# Side-chain changes in a nanobody designed against a HicA family toxin

The target was the HicA family toxin component of a toxin-antitoxin system from Bacillota.

Target sequence: MLEGTIFMKSYSSRELLEILKKDGWYEVHCTGDHHQYKHPVKKGRVTLTHPRKDVPEGTARNILKQAGIDVRD

Starting nanobody, numbered sequentially along the chain: QVQLVESGGGVVQTGDSLMLSCTVSGHISNLIFMGWFRQTPRKQREFVAAINVIAGTTIYGNSVKGRFTVSRDNAKNMVYLRMNSLKPEDTAVYFCAVIIVGESDDGEREDFKYWGQGTQVTVSS

Computed backbone of the complex, before any changes:
């Protein structure tokens, strides 16, 4: 019986980028595959390494937390 | 070398609607956000609304959410603010502002780098 199995979610960098764009983050700088984003009213910068097929869950959660975006699994 | 010209301000009564517009011109090839702020004499400048001109994403300040709508006309490089259900508390000078992503991030502390001169909105009781 496999009912109730909890799966760890992995994100691609593309998925994270779509989440950031929907929240209002926009790209301000890019060096190689390191893309920096700002928000018109939120403080700080968020850096996303893109493209990446799989972003470790901890990294993805930290990026979204830095962006002030609530995430539920 | 970015010019912003606001229009549409005026004196209205509580409950009225008003639409502000702003034309953006000059070196705008990397224009990303157009937005609106407002200022009263005794308060810090308050964020009102903004729109991403590529993605269409809109962002609103809490005090205006549900009453104000920001929109754009990319062909004319214009941004609009439709203000419904106006209250005396909405009385302020309204400024158009833009974010242009470009060659320089050096030393900048403001996302909105270019600003208009403002247009007065006065809401009477």
């Amino acid at each position: 019986m496999l009912e109730g199995t909890i799966f760890m979610k992995s994100y691609s960098s593309r998925e994270l980028l779509e989440i950031l764009k929907k929240d209002g983050w926009y790209e301000v700088h890019c060096t190689g595959d390191h893309h920096q984003y700002k928000h018109p009213v939120k403080k700080g910068r968020v850096t996303l390494t893109h493209p990446r097929k799989d972003v470790p869950e901890g990294t993805a959660r930290n990026i979204l937390k830095q962006a002030g975006i609530d995430v539920r699994d | 070398q970015v010019q912003l010209v606001e229009s549409g301000g005026g004196v209205v009564q509580t409950g009225d609607s008003l639409m502000l517009s702003c034309t953006v011109s000059g070196h705008i090839s990397n224009l990303i956000f157009m937005g609106w702020f407002r200022q009263t004499p005794r308060k810090q400048r308050e964020f009102v609304a903004a729109i991403n001109v590529i993605a269409g994403t809109t962002i609103y300040g809490n005090s205006v959410k549900g009453r104000f709508t920001v929109s754009r006309d990319n062909a004319k490089n214009m941004v609009y603010l439709r203000m419904n259900s106006l209250k005396p508390e909405d009385t302020a000078v309204y400024f158009c502002a833009v974010i242009i992503v470009g060659e320089s991030d050096d030393g900048e502390r403001e996302d909105f780098k270019y600003w208009g001169q403002g247009t007065q909105v006065t809401v009477s009781s």

All structures and binding effects described here were computed, not measured.

1. The first variant carried F33S in CDR1, where the binder's Phe33 had rested against Gly24, Tyr26 and Pro40 of the target. It came out far behind the starting design in the prediction. No reliable binding pose emerged, probably because serine is too small and polar to cover the surface that the ring had spanned.

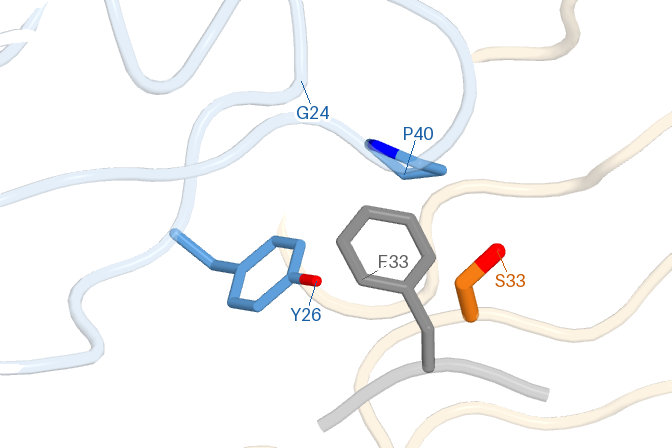
F33S beside target Gly24, Tyr26 and Pro40, with the old side chain in gray, the new one in orange and the target's residues in blue. These views use one predicted model apiece and draw its polar contacts as dashes; only those that persist from model to model count as bonds in the text.

2. V101H altered a CDR3 valine that leaned on the target's Tyr26. Predicted binding was essentially unchanged, and the starting design remained the incumbent, the best design so far. The histidine lay against target Val28 instead, apparently trading one modest contact on that strand for another.

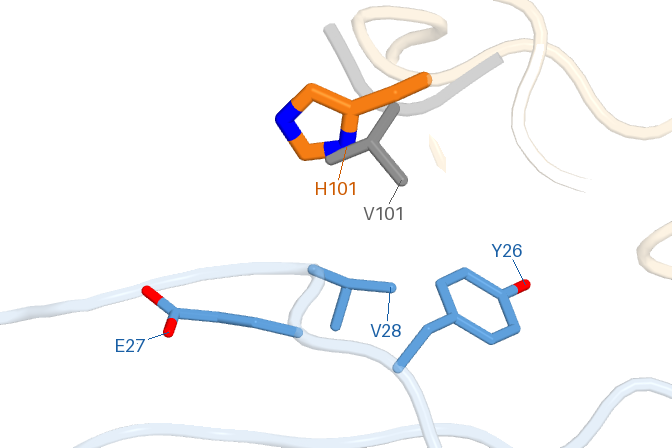
V101H with target Tyr26, Glu27 and Val28.

3. I59K/I99W/D111E combined one change in CDR2 with two in CDR3. Both isoleucines had touched the target's Pro40, Ile99 had also met Tyr26, and Asp111 had formed a salt bridge with target Lys38. Predicted binding was greatly reduced, and the complex could not be modelled with confidence. A charge in a nonpolar contact, an oversized ring or a lengthened salt-bridge partner could each have been responsible.

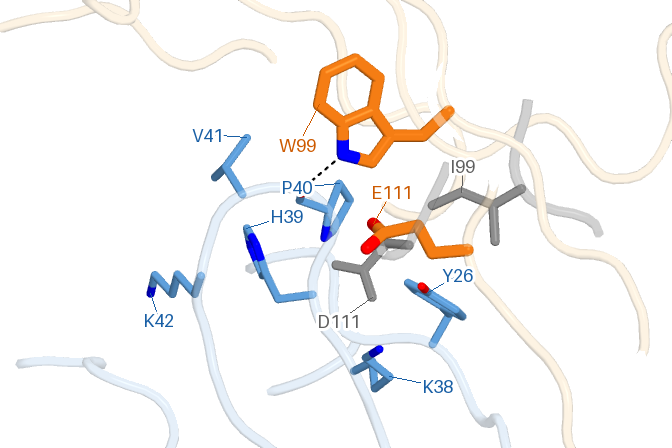
I99W and D111E near target Tyr26, Lys38 and Pro40.

4. F33Y added a hydroxyl to the binder ring that lay over target Gly24, Tyr26 and Pro40. This variant came out ahead in the prediction and became the incumbent. Tyr33 kept all of that packing and hydrogen-bonded to the backbone of Gly24, while the pose shifted and the binder's Phe112 lost its contact with Pro40. Glycine leaves its backbone accessible, so the likely gain was a polar anchor added without giving up the ring.

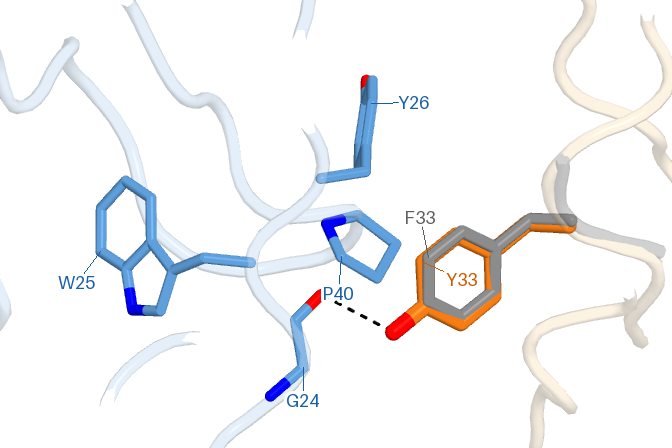
F33Y with target Gly24, Trp25, Tyr26 and Pro40.

5. D111Y replaced the CDR3 aspartate, which in the incumbent lay against target Tyr26 and Lys38, hydrogen-bonding to the first and forming a salt bridge with the second. The variant fell far behind in the prediction and gave no dependable pose. A large neutral ring cannot balance the lysine's charge, which probably accounted for at least part of the loss.

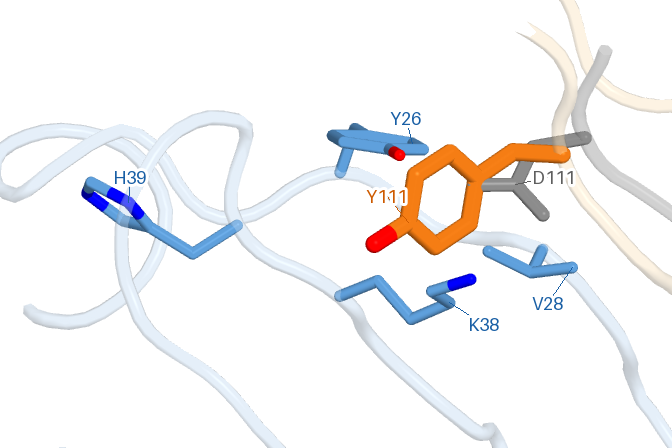
D111Y laid onto the earlier design's pose, with target Tyr26, Val28 and Lys38.

6. I32L moved the branch point of a CDR1 side chain that sat against the target's Tyr26. Predicted binding was reduced. Leu32 still reached Tyr26, but the binder's Val101 lost a contact that it made with target Val28 in the incumbent. Isoleucine's shape may therefore have helped to seat the neighboring loop.

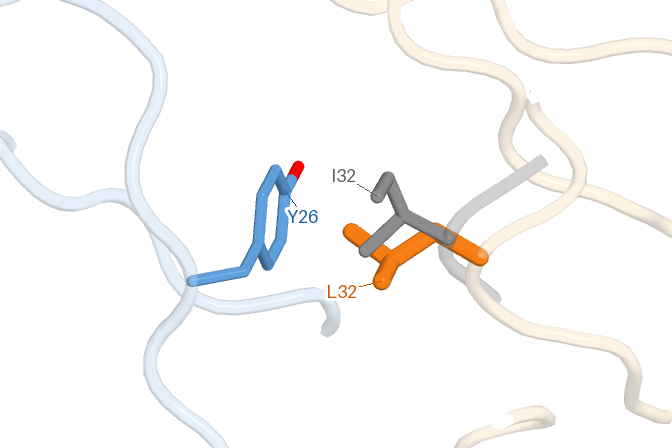
I32L with target Tyr26.

7. The next variant was I32P/R109H/D111F. Ile32 had rested on target Tyr26, Arg109 in CDR3 had only grazed Val28 and His29, and Asp111 had engaged Tyr26 and Lys38. The combination came out behind in the prediction. His109 met Tyr26 and hydrogen-bonded to the backbone of target Glu27, and Phe111 spread across Tyr26, Lys38, His39 and Pro40. However, the salt bridge was gone, Pro32 scarcely reached Tyr26, the binder's Tyr33 and Ile99 both lost their packing against it, and Tyr33 no longer rested on Gly24. The new contacts seemingly did not repay these losses, though no single change could be blamed.

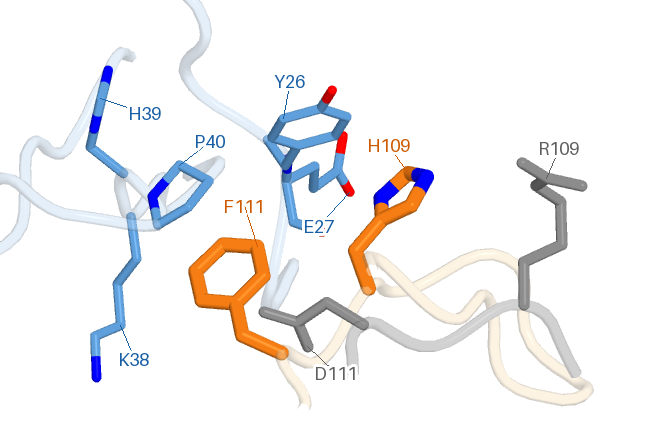
R109H and D111F, with the old binder laid onto the new pose, near target Tyr26, Glu27, Lys38 and Pro40.

8. Y33P exchanged the binder tyrosine that hydrogen-bonded to target Gly24 and covered Gly24, Tyr26 and Pro40. Predicted binding dropped sharply, with no convincing pose. Proline offers neither the reach nor the hydroxyl of tyrosine, and it may also have distorted the backbone of CDR1.

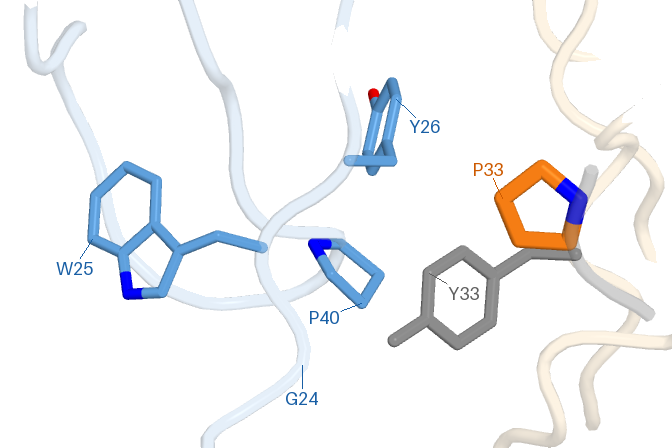
Y33P laid onto the earlier design's pose, with target Gly24, Tyr26 and Pro40.

9. Y33R put a long, positively charged side chain in place of the same tyrosine on the Gly24, Tyr26 and Pro40 patch. The prediction placed it far behind the incumbent, and its placement on the target was uncertain. Arginine has length and hydrogen-bond donors, but a flexible cation was probably a poor substitute for a ring on a largely nonpolar surface near target Lys38.

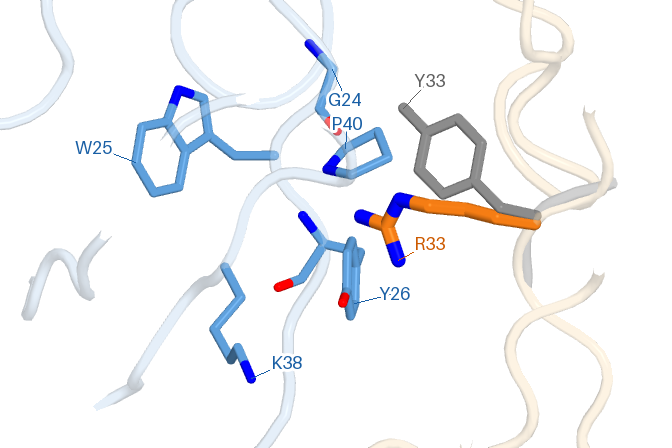
Y33R laid onto the earlier design's pose, with target Gly24, Tyr26, Lys38 and Pro40.

10. Y33S/D111W/K113F changed the tyrosine bonded to target Gly24, the aspartate paired with target Lys38, and a CDR3 lysine that brushed Pro40. Predicted binding was much reduced, and no trustworthy pose was found. Serine at 33 and a ring at 111 had each been costly alone, so the result said little about Phe113.

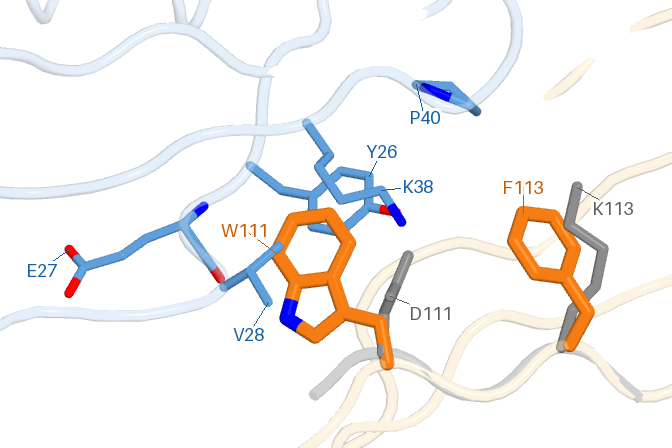
D111W and K113F laid onto the earlier design's pose, near target Tyr26, Lys38 and Pro40.

11. I59W enlarged the CDR2 residue that touched the target's Pro40. This variant came out far behind in the prediction, without a well-defined complex. The indole was probably too bulky for the space beside the target's Gly24 and Pro40 loops.

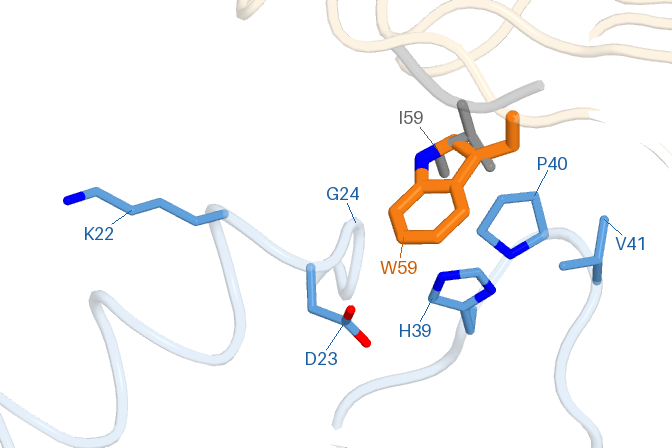
I59W with target Gly24, His39, Pro40 and Val41.

12. F112W enlarged a CDR3 ring that had no consistent contact with the target in the incumbent. Predicted binding was improved, and the change was carried forward along with F33Y. Trp112 lay against target Pro40 and hydrogen-bonded to its backbone, although the binder's Asp111 no longer packed against Tyr26. The indole presumably bridged a gap that phenylalanine had left, and its NH supplied a donor that phenylalanine lacks.

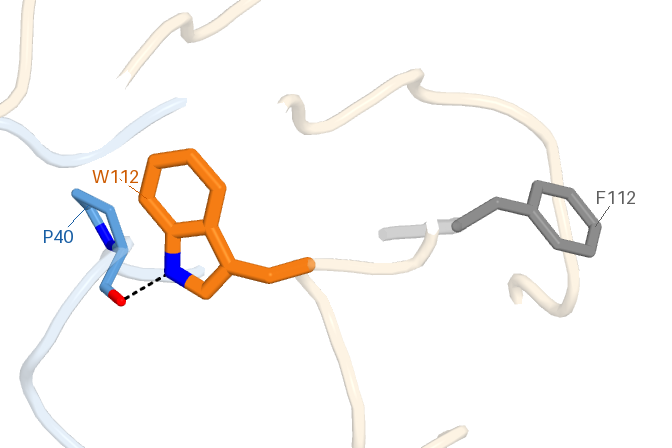
F112W beside target Pro40, with the old binder laid onto the new pose.

13. E108D shortened an acidic CDR3 side chain that only skimmed the target's Lys38. The prediction put it about level with the incumbent, which was retained. Asp108 made glancing contact with target Lys38, Gly44 and Arg45. Neither acid engaged firmly, which may explain why length mattered so little.

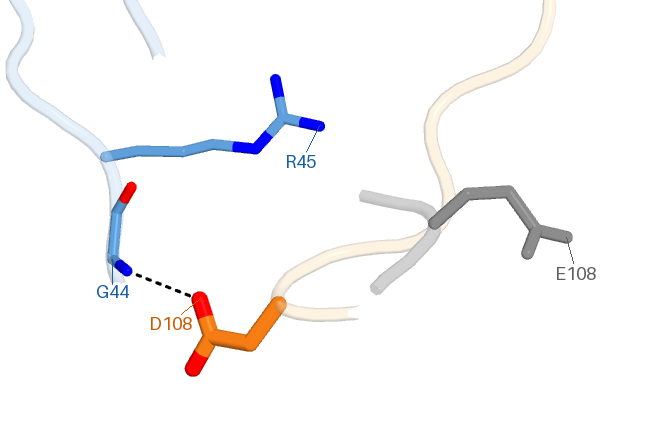
E108D near target Gly44 and Arg45, with the old binder laid onto the new pose.

14. A55D/T57V/I59L lay entirely within CDR2. Ala55 had made no lasting target contact, Thr57 had hydrogen-bonded to the backbone of target Lys21, and Ile59 had touched Pro40. The variant came out ahead in the prediction and became the incumbent with all three changes. Asp55 just reached Lys21, Val57 gave up the hydrogen bond and settled against Lys22 in the target's helix, and Leu59 fitted against Gly24, His39 and Pro40. Broader nonpolar packing plausibly outweighed the lost bond, but the individual contributions were not separated.

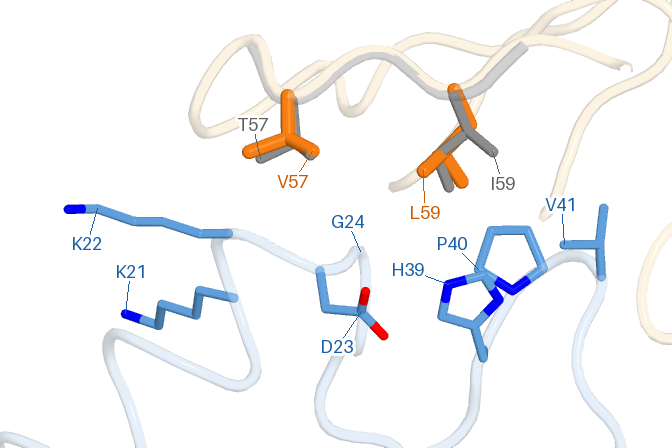
T57V and I59L with target Lys21, Lys22, Gly24, His39 and Pro40.

15. In Y33L/L59Y/D106E, the changes fell on Tyr33, which bonded to target Gly24 and covered Tyr26 and Pro40, on Leu59, which met Gly24, His39 and Pro40, and on CDR3 Asp106, which had no regular target partner. Predicted binding was heavily reduced, and no credible pose remained. Removing the ring at 33 and adding bulk at 59 both resembled earlier losses, although either might have dominated and the effect of Glu106 was unknown.

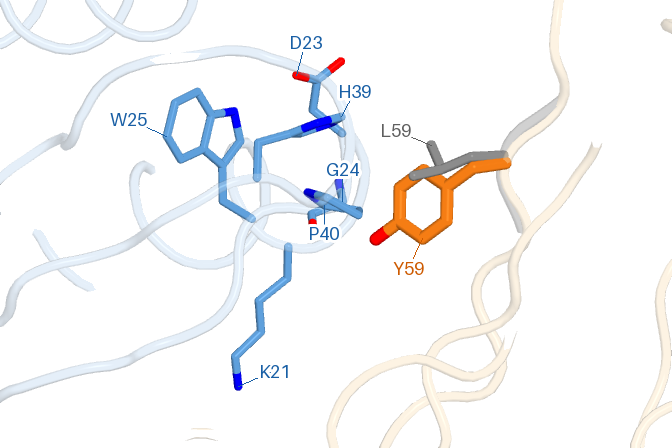
L59Y laid onto the earlier design's pose, with target Gly24, His39 and Pro40.

16. G107N added a side chain to a CDR3 position that lightly touched target Lys38 and Arg45. Predicted binding stayed about the same, and the change was not kept. Asn107 found no consistent partner on the target, suggesting that the position was peripheral to the interface.

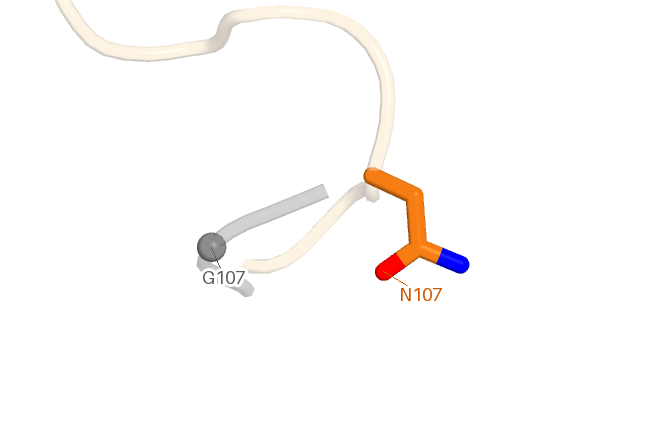
G107N with the old binder laid onto the new pose, where no target residue is close enough to be drawn.

The best design overall was variant 14, which carried F33Y/A55D/T57V/I59L/F112W. It came out far ahead of the starting nanobody in the prediction, and its interface was modelled with confidence.

Its sequence was: QVQLVESGGGVVQTGDSLMLSCTVSGHISNLIYMGWFRQTPRKQREFVAAINVIDGVTLYGNSVKGRFTVSRDNAKNMVYLRMNSLKPEDTAVYFCAVIIVGESDDGEREDWKYWGQGTQVTVSS

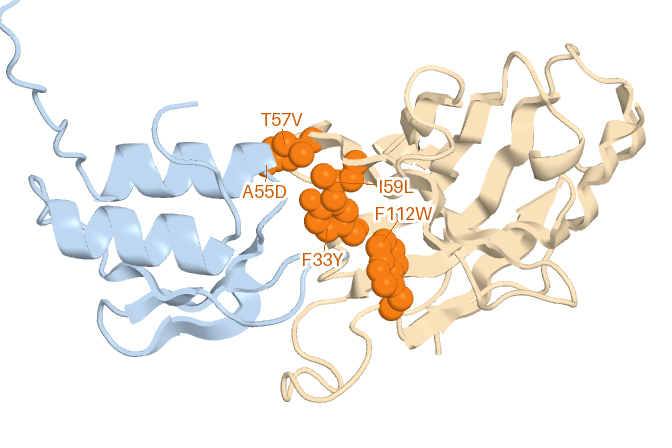
The final complex, with the target in pale blue, the binder in pale orange and the side chains that differ from the start as orange spheres.

The predictions favored a binder that covered the target's Tyr26 and Pro40 with close-fitting nonpolar side chains and hydrogen-bonded to the nearby backbone. Tyrosine at binder position 33 did both, spanning those residues and bonding to Gly24, while tryptophan at 112 rested on Pro40 and bonded to its backbone. Around them, aliphatic binder residues of moderate size completed the surface: Ile32 and Val101 on Tyr26, Ile99 on Tyr26 and Pro40, Leu59 on Gly24, His39 and Pro40, and Val57 on Lys22. Framework Phe47 covered target Val41. Acidic residues met the target's positive charges, with Asp111 paired to Lys38 and Asp105 forming a salt bridge and a backbone hydrogen bond with Arg45, although positions 47 and 105 were never varied.

The predictions argued against giving up the aromatic ring at binder position 33, placing a bulky ring at 59, replacing Asp111 with an aromatic residue, or reshaping Ile32 even as far as leucine. Positions 101, 107 and 108 tolerated the changes tried there, but with no predicted gain.